Mutations in a minibinder against a CopG family protein

The target was a bacterial ribbon-helix-helix protein of the CopG family.

Target sequence: MQITIYYTKEDIPLIKQIEAKAERERRSKSAVILSIVEQYFERNKRLGEILCDLGKLTPEKLNQALEIQKKEGGSRPLGEILLAKKWITEADLVRALMLQGKPVEAP

Starting minibinder sequence: MSRRELRMFASAIEFQVRKGFGPFAPRILARHLRAKARPGDAERVILRAIRLAERLGYRDIAAELRRQLRELRRAQ

The two are predicted to dock like this:
Amino acid sequence: MQITIYYTKEDIPLIKQIEAKAERERRSKSAVILSIVEQYFERNKRLGEILCDLGKLTPEKLNQALEIQKKEGGSRPLGEILLAKKWITEADLVRALMLQGKPVEAP
Amino acid sequence: MSRRELRMFASAIEFQVRKGFGPFAPRILARHLRAKARPGDAERVILRAIRLAERLGYRDIAAELRRQLRELRRAQ
């Protein structure tokens, strides 16, 4: 299976960064792109994990929200889905977003 | 709002802007910043975030933050 990515002149600097990363890591461009995409979706999981750790969301509801997001093709961020379902409050979301932006230190 | 808390909001807003995941998280954070911070402080943080979004080419995020700024100024 494959996907095709079209890009313009404005995207060339980004493509160069991907190429440089692939060379540094001795990986294909496809592997680098997929790892970056994976990191994007892992960040959504981290927001959900923060909410669960705060006691504001159950793992079951987190999994349901992630399934909804996946079926939608990622069009809505996880936090928006959770608010629309009324499974969290805006205050809960603010706390989680504030924590999400902080660097993760080793355990 | 304390200076430390203001810096935390500013950092969080700019983090969400840099991610480029659309206006949702910046909107939520900016709305809560406006509710808790002094108007001048909120304005400075939001303006800085707008400039960042524009520099990065995230027109949807910049538009949302400009809407937040207009609402902030109207409430004065």
């Amino acid at each position: 299976m494959q996907i095709t990515i079209y890009y313009t002149k404005e995207d060339i600097p980004l493509i160069k960064q991907i190429e440089a990363k692939a060379e540094r890591e001795r990986r294909s461009k496809s592997a680098v792109i997929l790892s970056i995409v994976e990191q994007y979706f892992e960040r959504n999981k981290r927001l959900g994990e923060i909410l669960c750790d705060l006691g504001k969301l159950t793992p079951e509801k987190l999994n349901q929200a992630l399934e909804i997001q996946k079926k939608e093709g990622g069009s809505r961020p996880l936090g928006e889905i959770l608010l629309a379902k009324k499974w969290i409050t805006e205050a809960d979301l603010v706390r989680a977003l504030m924590l999400q932006g902080k660097p993760v230190e080793a355990p | 709002m304390s200076r430390r808390e203001l810096r935390m909001f500013a950092s969080a807003i700019e983090f969400q802007v840099r991610k480029g995941f659309g206006p949702f998280a910046p909107r939520i954070l900016a709305r809560h910043l406006r509710a808790k911070a002094r108007p001048g402080d909120a304005e400075r943080v939001i303006l800085r975030a707008i400039r960042l979004a524009e520099r990065l080419g995230y027109r949807d995020i910049a538009a949302e933050l400009r809407r937040q700024l207009r609402e902030l100024r109207r409430a004065q």

Every structure and effect reported here came from computational prediction of the interface, not from measurement.

1. The binder variant p.Lys19Glu + p.Ala25Arg + p.Ile28Val + p.Arg31Phe was expected to bind far more weakly than the starting design, the initial reference. In the reference, Ala25 and Ile28 of helix 2 lay against target Leu97 and Leu93, Arg31 formed a salt bridge with target Glu90, and Lys19 had no steady partner. The candidate could not be placed reliably, so its contacts were unknown.

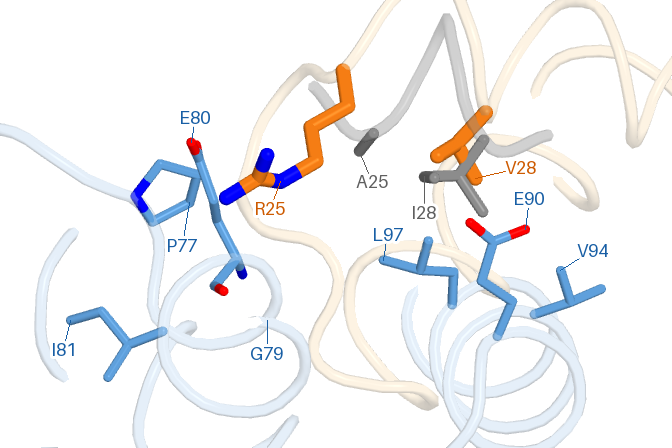
Mutations p.Ile28Val and p.Ala25Arg overlaid on the reference pose near target Glu90, Val94 and Leu97, with old side chains gray, new ones orange and target residues blue. Here and below, any dashes link polar atoms that lie close in one sampled model; the text follows the consensus of the predictions, so the two can differ.

2. With p.Ala25Arg + p.Ile28Leu + p.Arg31Asn, the predicted association deteriorated. Arg25 stayed against target Leu97 and added a hydrogen bond to Asn44, while Leu28 spread across target Glu90, Leu93 and Val94. The short, neutral Asn31 lost the salt bridge, which may have outweighed these gains.

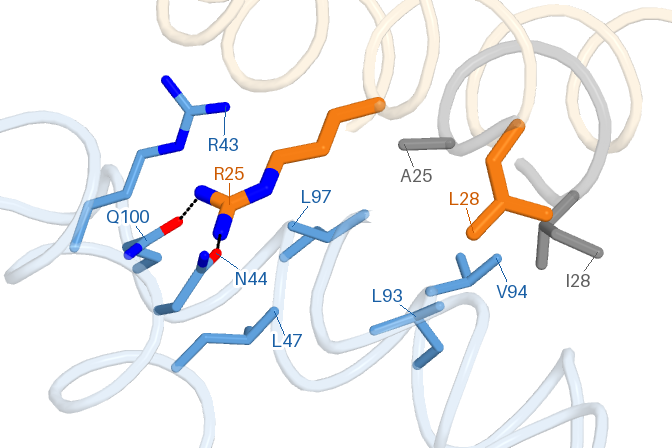
Mutations p.Ile28Leu and p.Ala25Arg with target Asn44, Leu93, Val94 and Leu97.

3. The p.Phe15Tyr + p.Ile28Lys + p.Leu29Tyr change seemed to hurt predicted binding greatly. Phe15 of helix 1 had rested on target Gln100 and Gly101, and Leu29 on target Val94 and Leu97. No dependable complex emerged, but a charge at binder position 28 and a bulky ring at 29 plausibly suited the target's aliphatic patch poorly.

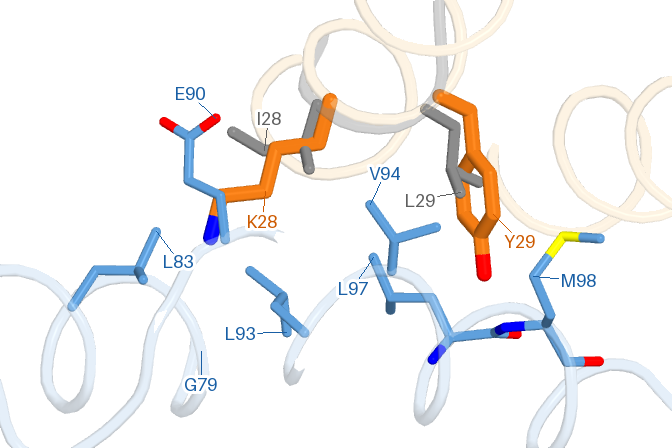
Mutations p.Leu29Tyr and p.Ile28Lys overlaid on the reference pose near target Leu93, Val94 and Leu97.

4. Candidate p.Met8Ser + p.Ala12Ser + p.Ile28Ala + p.Leu29Phe was expected to bind much more weakly than the reference. Met8 and Ala12 had both touched target Met98. The new binding mode was uncertain, although polar serines and a shortened residue 28 would presumably have covered less hydrophobic surface.

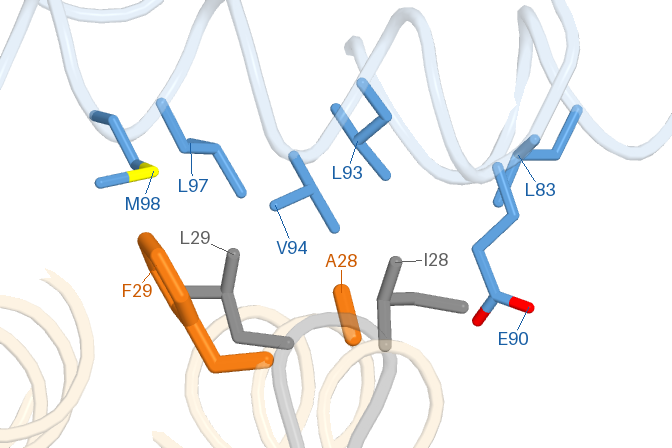
Mutations p.Leu29Phe and p.Ile28Ala with target Leu93, Val94, Leu97 and Met98.

5. With p.Arg38Pro, the modelled association held about level. Neither arginine nor proline at this binder loop position made steady contact with the target, consistent with the lack of effect. The mutation was not retained.

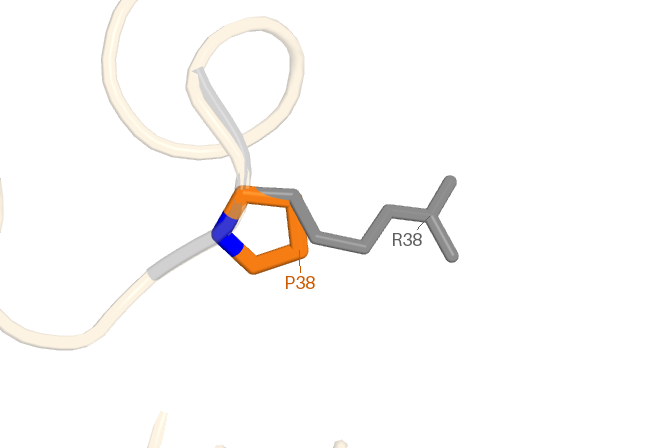
Mutation p.Arg38Pro, with the old binder overlaid on the new pose and no target residue close enough to draw.

6. The p.Lys19Trp + p.Phe21Val + p.Ile28Gly + p.Leu29Ile change sharply reduced predicted binding. Loop residue Phe21 had lain against target Tyr40 and Arg43. The candidate found no reliable placement, perhaps in part because glycine removed the side chain facing target Leu93 and tends to destabilize helices.

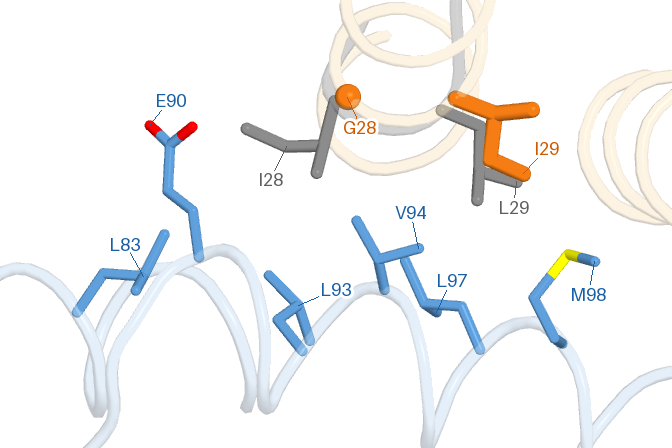
Mutations p.Ile28Gly and p.Leu29Ile overlaid on the reference pose near target Leu93, Val94 and Leu97.

7. For p.Met8Ile + p.Ala12Phe + p.Phe21Leu, weaker binding was expected. Ile8 lost target Met98, the larger Phe12 reached both Met98 and Gly101, and Leu21 kept target Arg43 but not Tyr40. The binder also shifted, and its His32 lost a hydrogen bond to target Glu90, suggesting that the cost extended beyond the mutated sites.

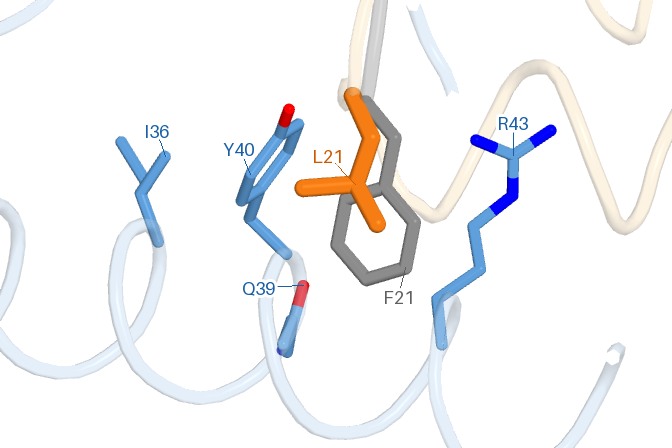
Mutation p.Phe21Leu near target Tyr40 and Arg43, with the old binder overlaid on the new pose.

8. With p.Phe24Ala, the computed association weakened. This helix 2 ring had spanned target Pro77, Gly79, Glu80, Leu83 and Leu93, whereas alanine reached only Glu80. Binder His32 again lost its hydrogen bond. As the sole mutation, it pointed to the value of covering this part of the target.

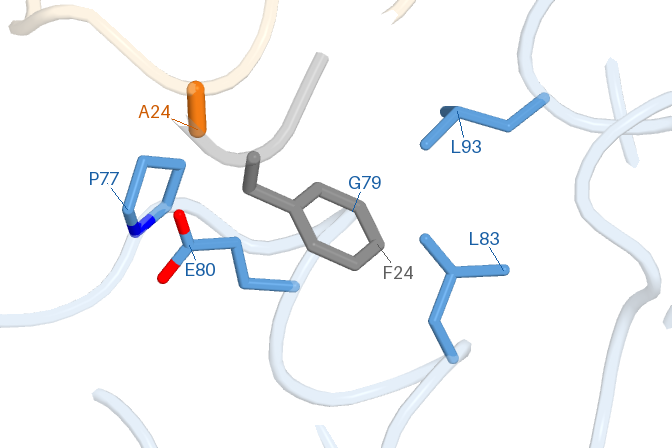
Mutation p.Phe24Ala with target Pro77, Gly79, Glu80, Leu83 and Leu93.

9. The p.Lys19Arg + p.Asp60Glu + p.Ala62Val change seemed to help predicted binding, and this candidate became the reference. Unlike lysine, Arg19 formed a hydrogen bond with target Gln100, a role suited to its long, donor-rich side chain. Positions 60 and 62 in helix 4 had no steady target contact before or after, so Arg19 was the likeliest contributor, though it was not tested alone.

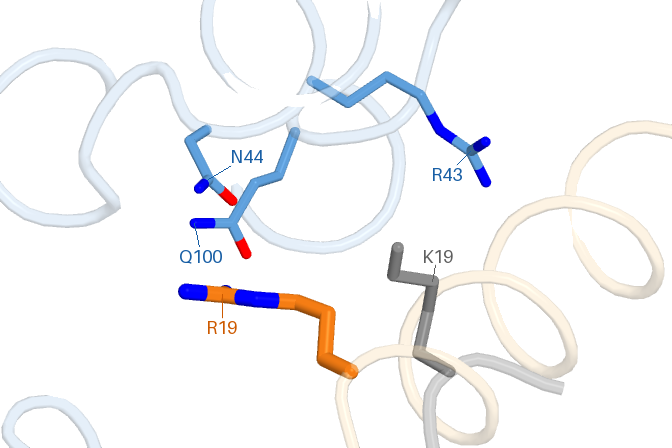
Mutation p.Lys19Arg with target Arg43, Asn44 and Gln100.

10. Candidate p.Met8Val + p.Phe9Tyr + p.Arg18Leu + p.Arg19Lys was expected to bind more weakly than the new reference. Val8 still met target Met98, Tyr9 still covered target Val94 and Met98, and position 18 remained without a partner. Lys19, however, only grazed target Gln100, supporting the inference that the arginine's hydrogen bond mattered.

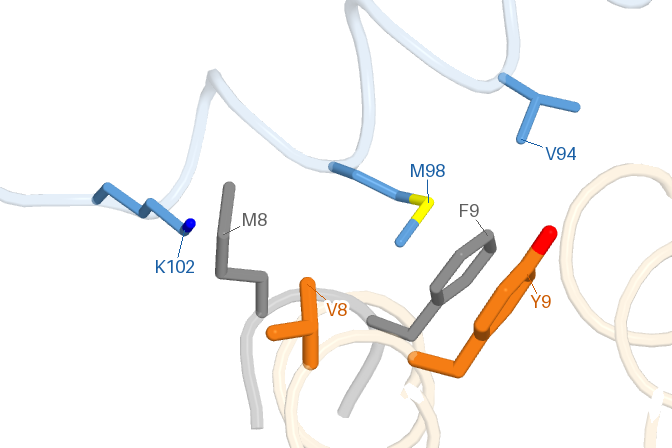
Mutations p.Phe9Tyr and p.Met8Val with target Val94, Met98 and Lys102.

11. With p.Phe24Asn + p.Ala25Lys + p.Leu29Met + p.Arg31Lys, the predicted association deteriorated severely. The original helix 2 residues had supplied nonpolar contacts with target Pro77, Leu93, Leu97 and Met98, as well as the Glu90 salt bridge. Without a trustworthy model of the complex, the loss could not be traced to any one of them.

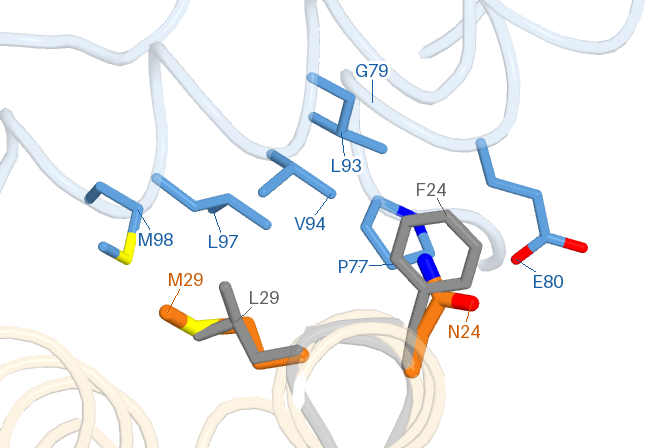
Mutations p.Phe24Asn and p.Leu29Met overlaid on the reference pose near target Pro77, Leu93 and Leu97.

12. The p.Arg4Glu + p.Phe15Ser + p.Gln16Glu + p.Leu52Ile change hurt modelled binding badly. Ser15 scarcely reached target Gly101, and residue 16 exchanged its hydrogen bond to target Gln100 for a salt bridge with Arg43. Binder Arg19 also came near that positively charged Arg43, while positions 4 and 52 had no steady contacts. The new ion pair apparently could not make up for a looser hold on the target's Gln100 loop.

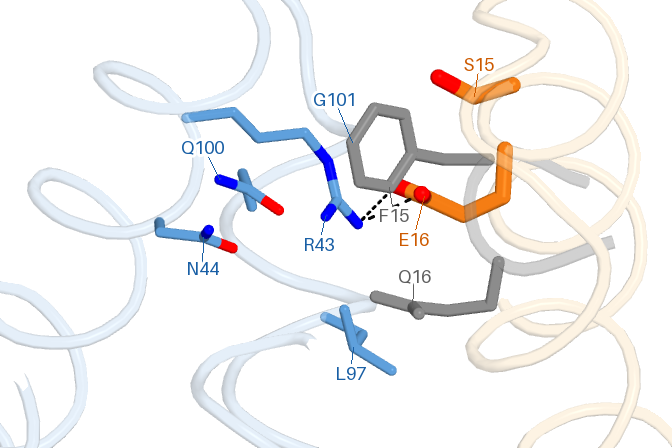
Mutations p.Phe15Ser and p.Gln16Glu with target Arg43, Gln100 and Gly101.

13. Far weaker binding was expected for p.Phe15Leu + p.Phe24Val + p.Ala25Gln + p.Arg31Val. Leu15 kept only target Gln100, Val24 kept only target Glu80, Val31 lost the salt bridge, and Ile28 parted from target Leu93. Gln25 added contact with target Pro77, but this and other gains seemed insufficient to replace the rings and the charge.

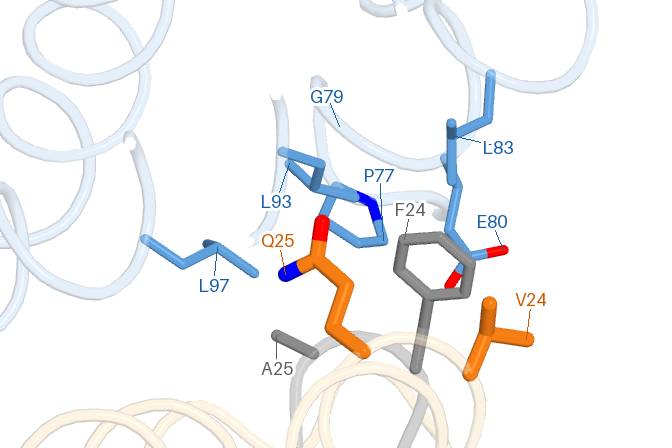
Mutations p.Phe24Val and p.Ala25Gln with target Pro77, Glu80, Leu93 and Leu97.

14. With p.Gln16Arg + p.Arg19Leu + p.Ala25Gly, the computed association fell steeply. Arg16 preserved the hydrogen bond to target Gln100 and touched Leu97. Leu19 left Gln100 for target Tyr40, making nonpolar contact and a backbone hydrogen bond, while Gly25 merely brushed target Leu97. These exchanges did not readily explain so large a loss, although glycine may have loosened helix 2.

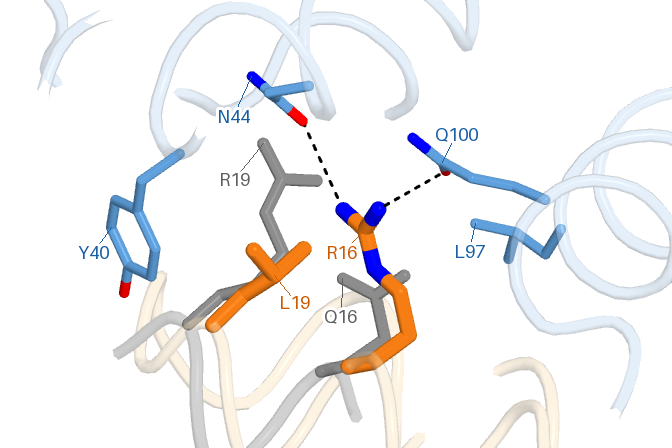
Mutations p.Gln16Arg and p.Arg19Leu with target Tyr40, Leu97 and Gln100.

15. The p.Phe9Trp + p.Phe15Asp + p.Phe24Tyr + p.Arg31His change was predicted to do great harm to binding. Trp9 lost target Val94, Tyr24 lost target Gly79, and binder Met8 left target Met98. Probably more serious, the small, charged Asp15 hardly met target Gln100 and Gly101, and His31 did not sustain the salt bridge.

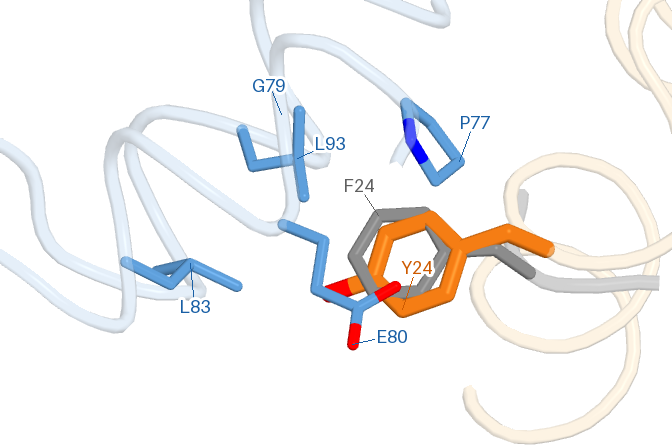
Mutation p.Phe24Tyr with target Pro77, Gly79, Glu80 and Leu93.

16. Candidate p.His32Asn was expected to bind more tightly, and it became the reference. Like histidine, Asn32 in helix 2 hydrogen-bonded to target Glu90 and touched Val94, but it no longer pressed against Glu90, which binder Ile28 now reached. The compact amide may have allowed a better local fit while preserving the polar interaction.

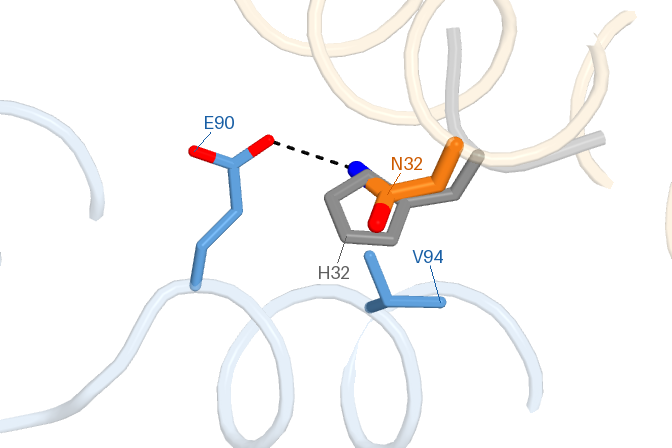
Mutation p.His32Asn with target Glu90 and Val94.

17. With p.Phe21Glu + p.Pro26Val + p.Leu56Asn + p.Arg59Pro, the predicted association improved, and all four mutations entered the reference. Phe21 had touched target Tyr40 and Asn44, whereas Glu21 had no steady partner. Neither did positions 26, 56 and 59 in helices 2, 3 and 4, before or after. The contacts therefore did not explain the gain.

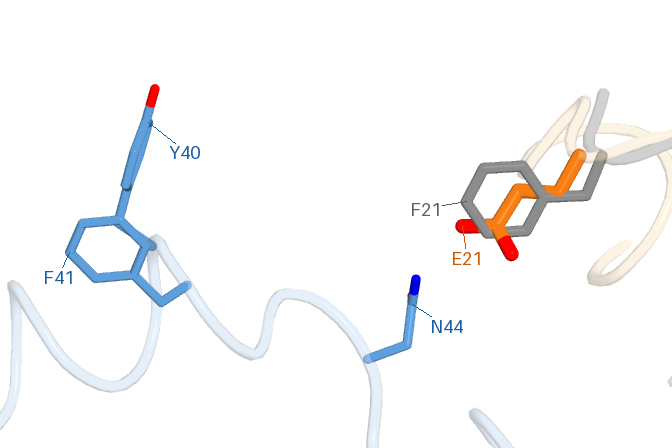
Mutation p.Phe21Glu with target Tyr40, Phe41 and Asn44.

18. The p.Phe15His + p.Leu29Trp + p.Asn32Leu change seemed to hurt modelled binding greatly. Phe15 had covered target Asn44, Gln100 and Gly101, and Leu29 had met target Leu97. No reliable arrangement was found. Tryptophan may have been too bulky, and a leucine side chain could not hydrogen-bond to target Glu90.

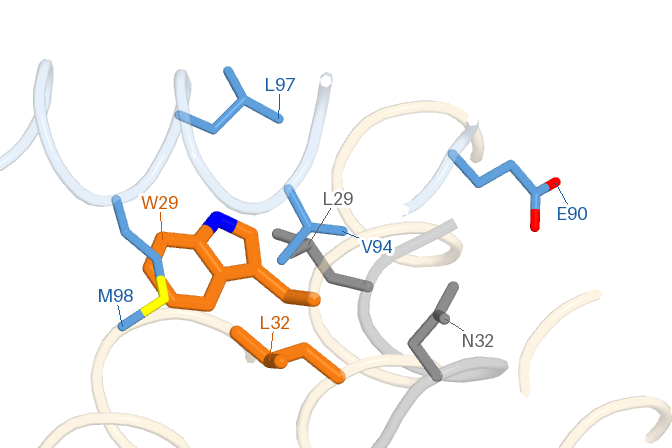
Mutations p.Leu29Trp and p.Asn32Leu with target Glu90, Val94 and Leu97.

19. Candidate p.Ala12Pro + p.Phe24Val + p.Ala25His + p.Ile28Val was expected to bind about as tightly as the reference and was not adopted. Val24 touched only target Glu80, but His25 took over target Pro77 and Gly79 and hydrogen-bonded to the Gly79 backbone, possibly compensating for the missing phenyl ring. Pro12 added target Gly101 to its Met98 contact, and Val28 traded target Leu97 for Val94. As the binder shifted, its Ser11 gained a hydrogen bond to the Gly101 backbone, while Arg19 lost its bond to target Gln100.

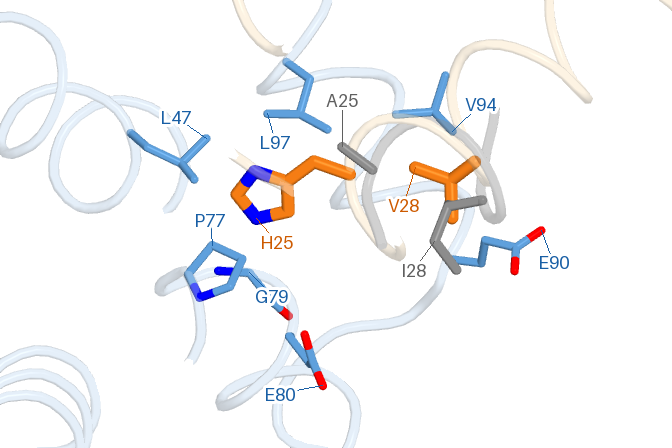
Mutations p.Ile28Val and p.Ala25His with target Pro77, Gly79, Val94 and Leu97.

The best design was candidate 17, which also carried the mutations of candidates 9 and 16. It had a confidently modelled interface and was predicted to bind far better than the starting design.

Final sequence: MSRRELRMFASAIEFQVRRGEGPFAVRILARNLRAKARPGDAERVILRAIRLAERNGYPEIVAELRRQLRELRRAQ

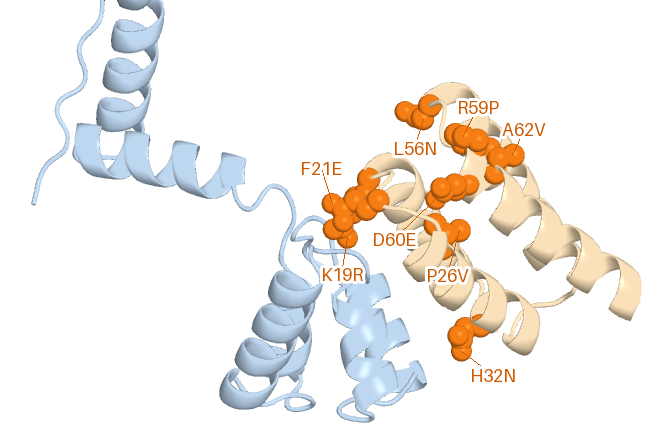
The whole final complex, with the target pale blue, the binder pale orange and side chains that differ from the start as orange spheres.

The predictions favored a binder that covered the target's hydrophobic Leu93, Val94, Leu97 and Met98 and made polar contacts with the flanking Glu90 and Gln100. On binder helix 1, this meant nonpolar residues at 8, 9 and 12, phenylalanine at 15, and Gln16 and Arg19 as hydrogen-bond partners for target Gln100. On helix 2, it meant aliphatic residues at 28 and 29, with Arg31 and Asn32 engaging target Glu90. The target's Pro77 and Gly79 were best covered by a ring, either Phe24 beside a small Ala25 or, in one combination, His25. The ring at binder position 21 appeared dispensable.

The predictions disfavored trimming Phe24 without compensation, replacing Phe15, Gln16, Leu29 or Arg31, placing glycine at 25 or 28, and making residue 28 very small or charged. Except for the first, these cautions rested on combined mutations, so each residue's share remained an inference.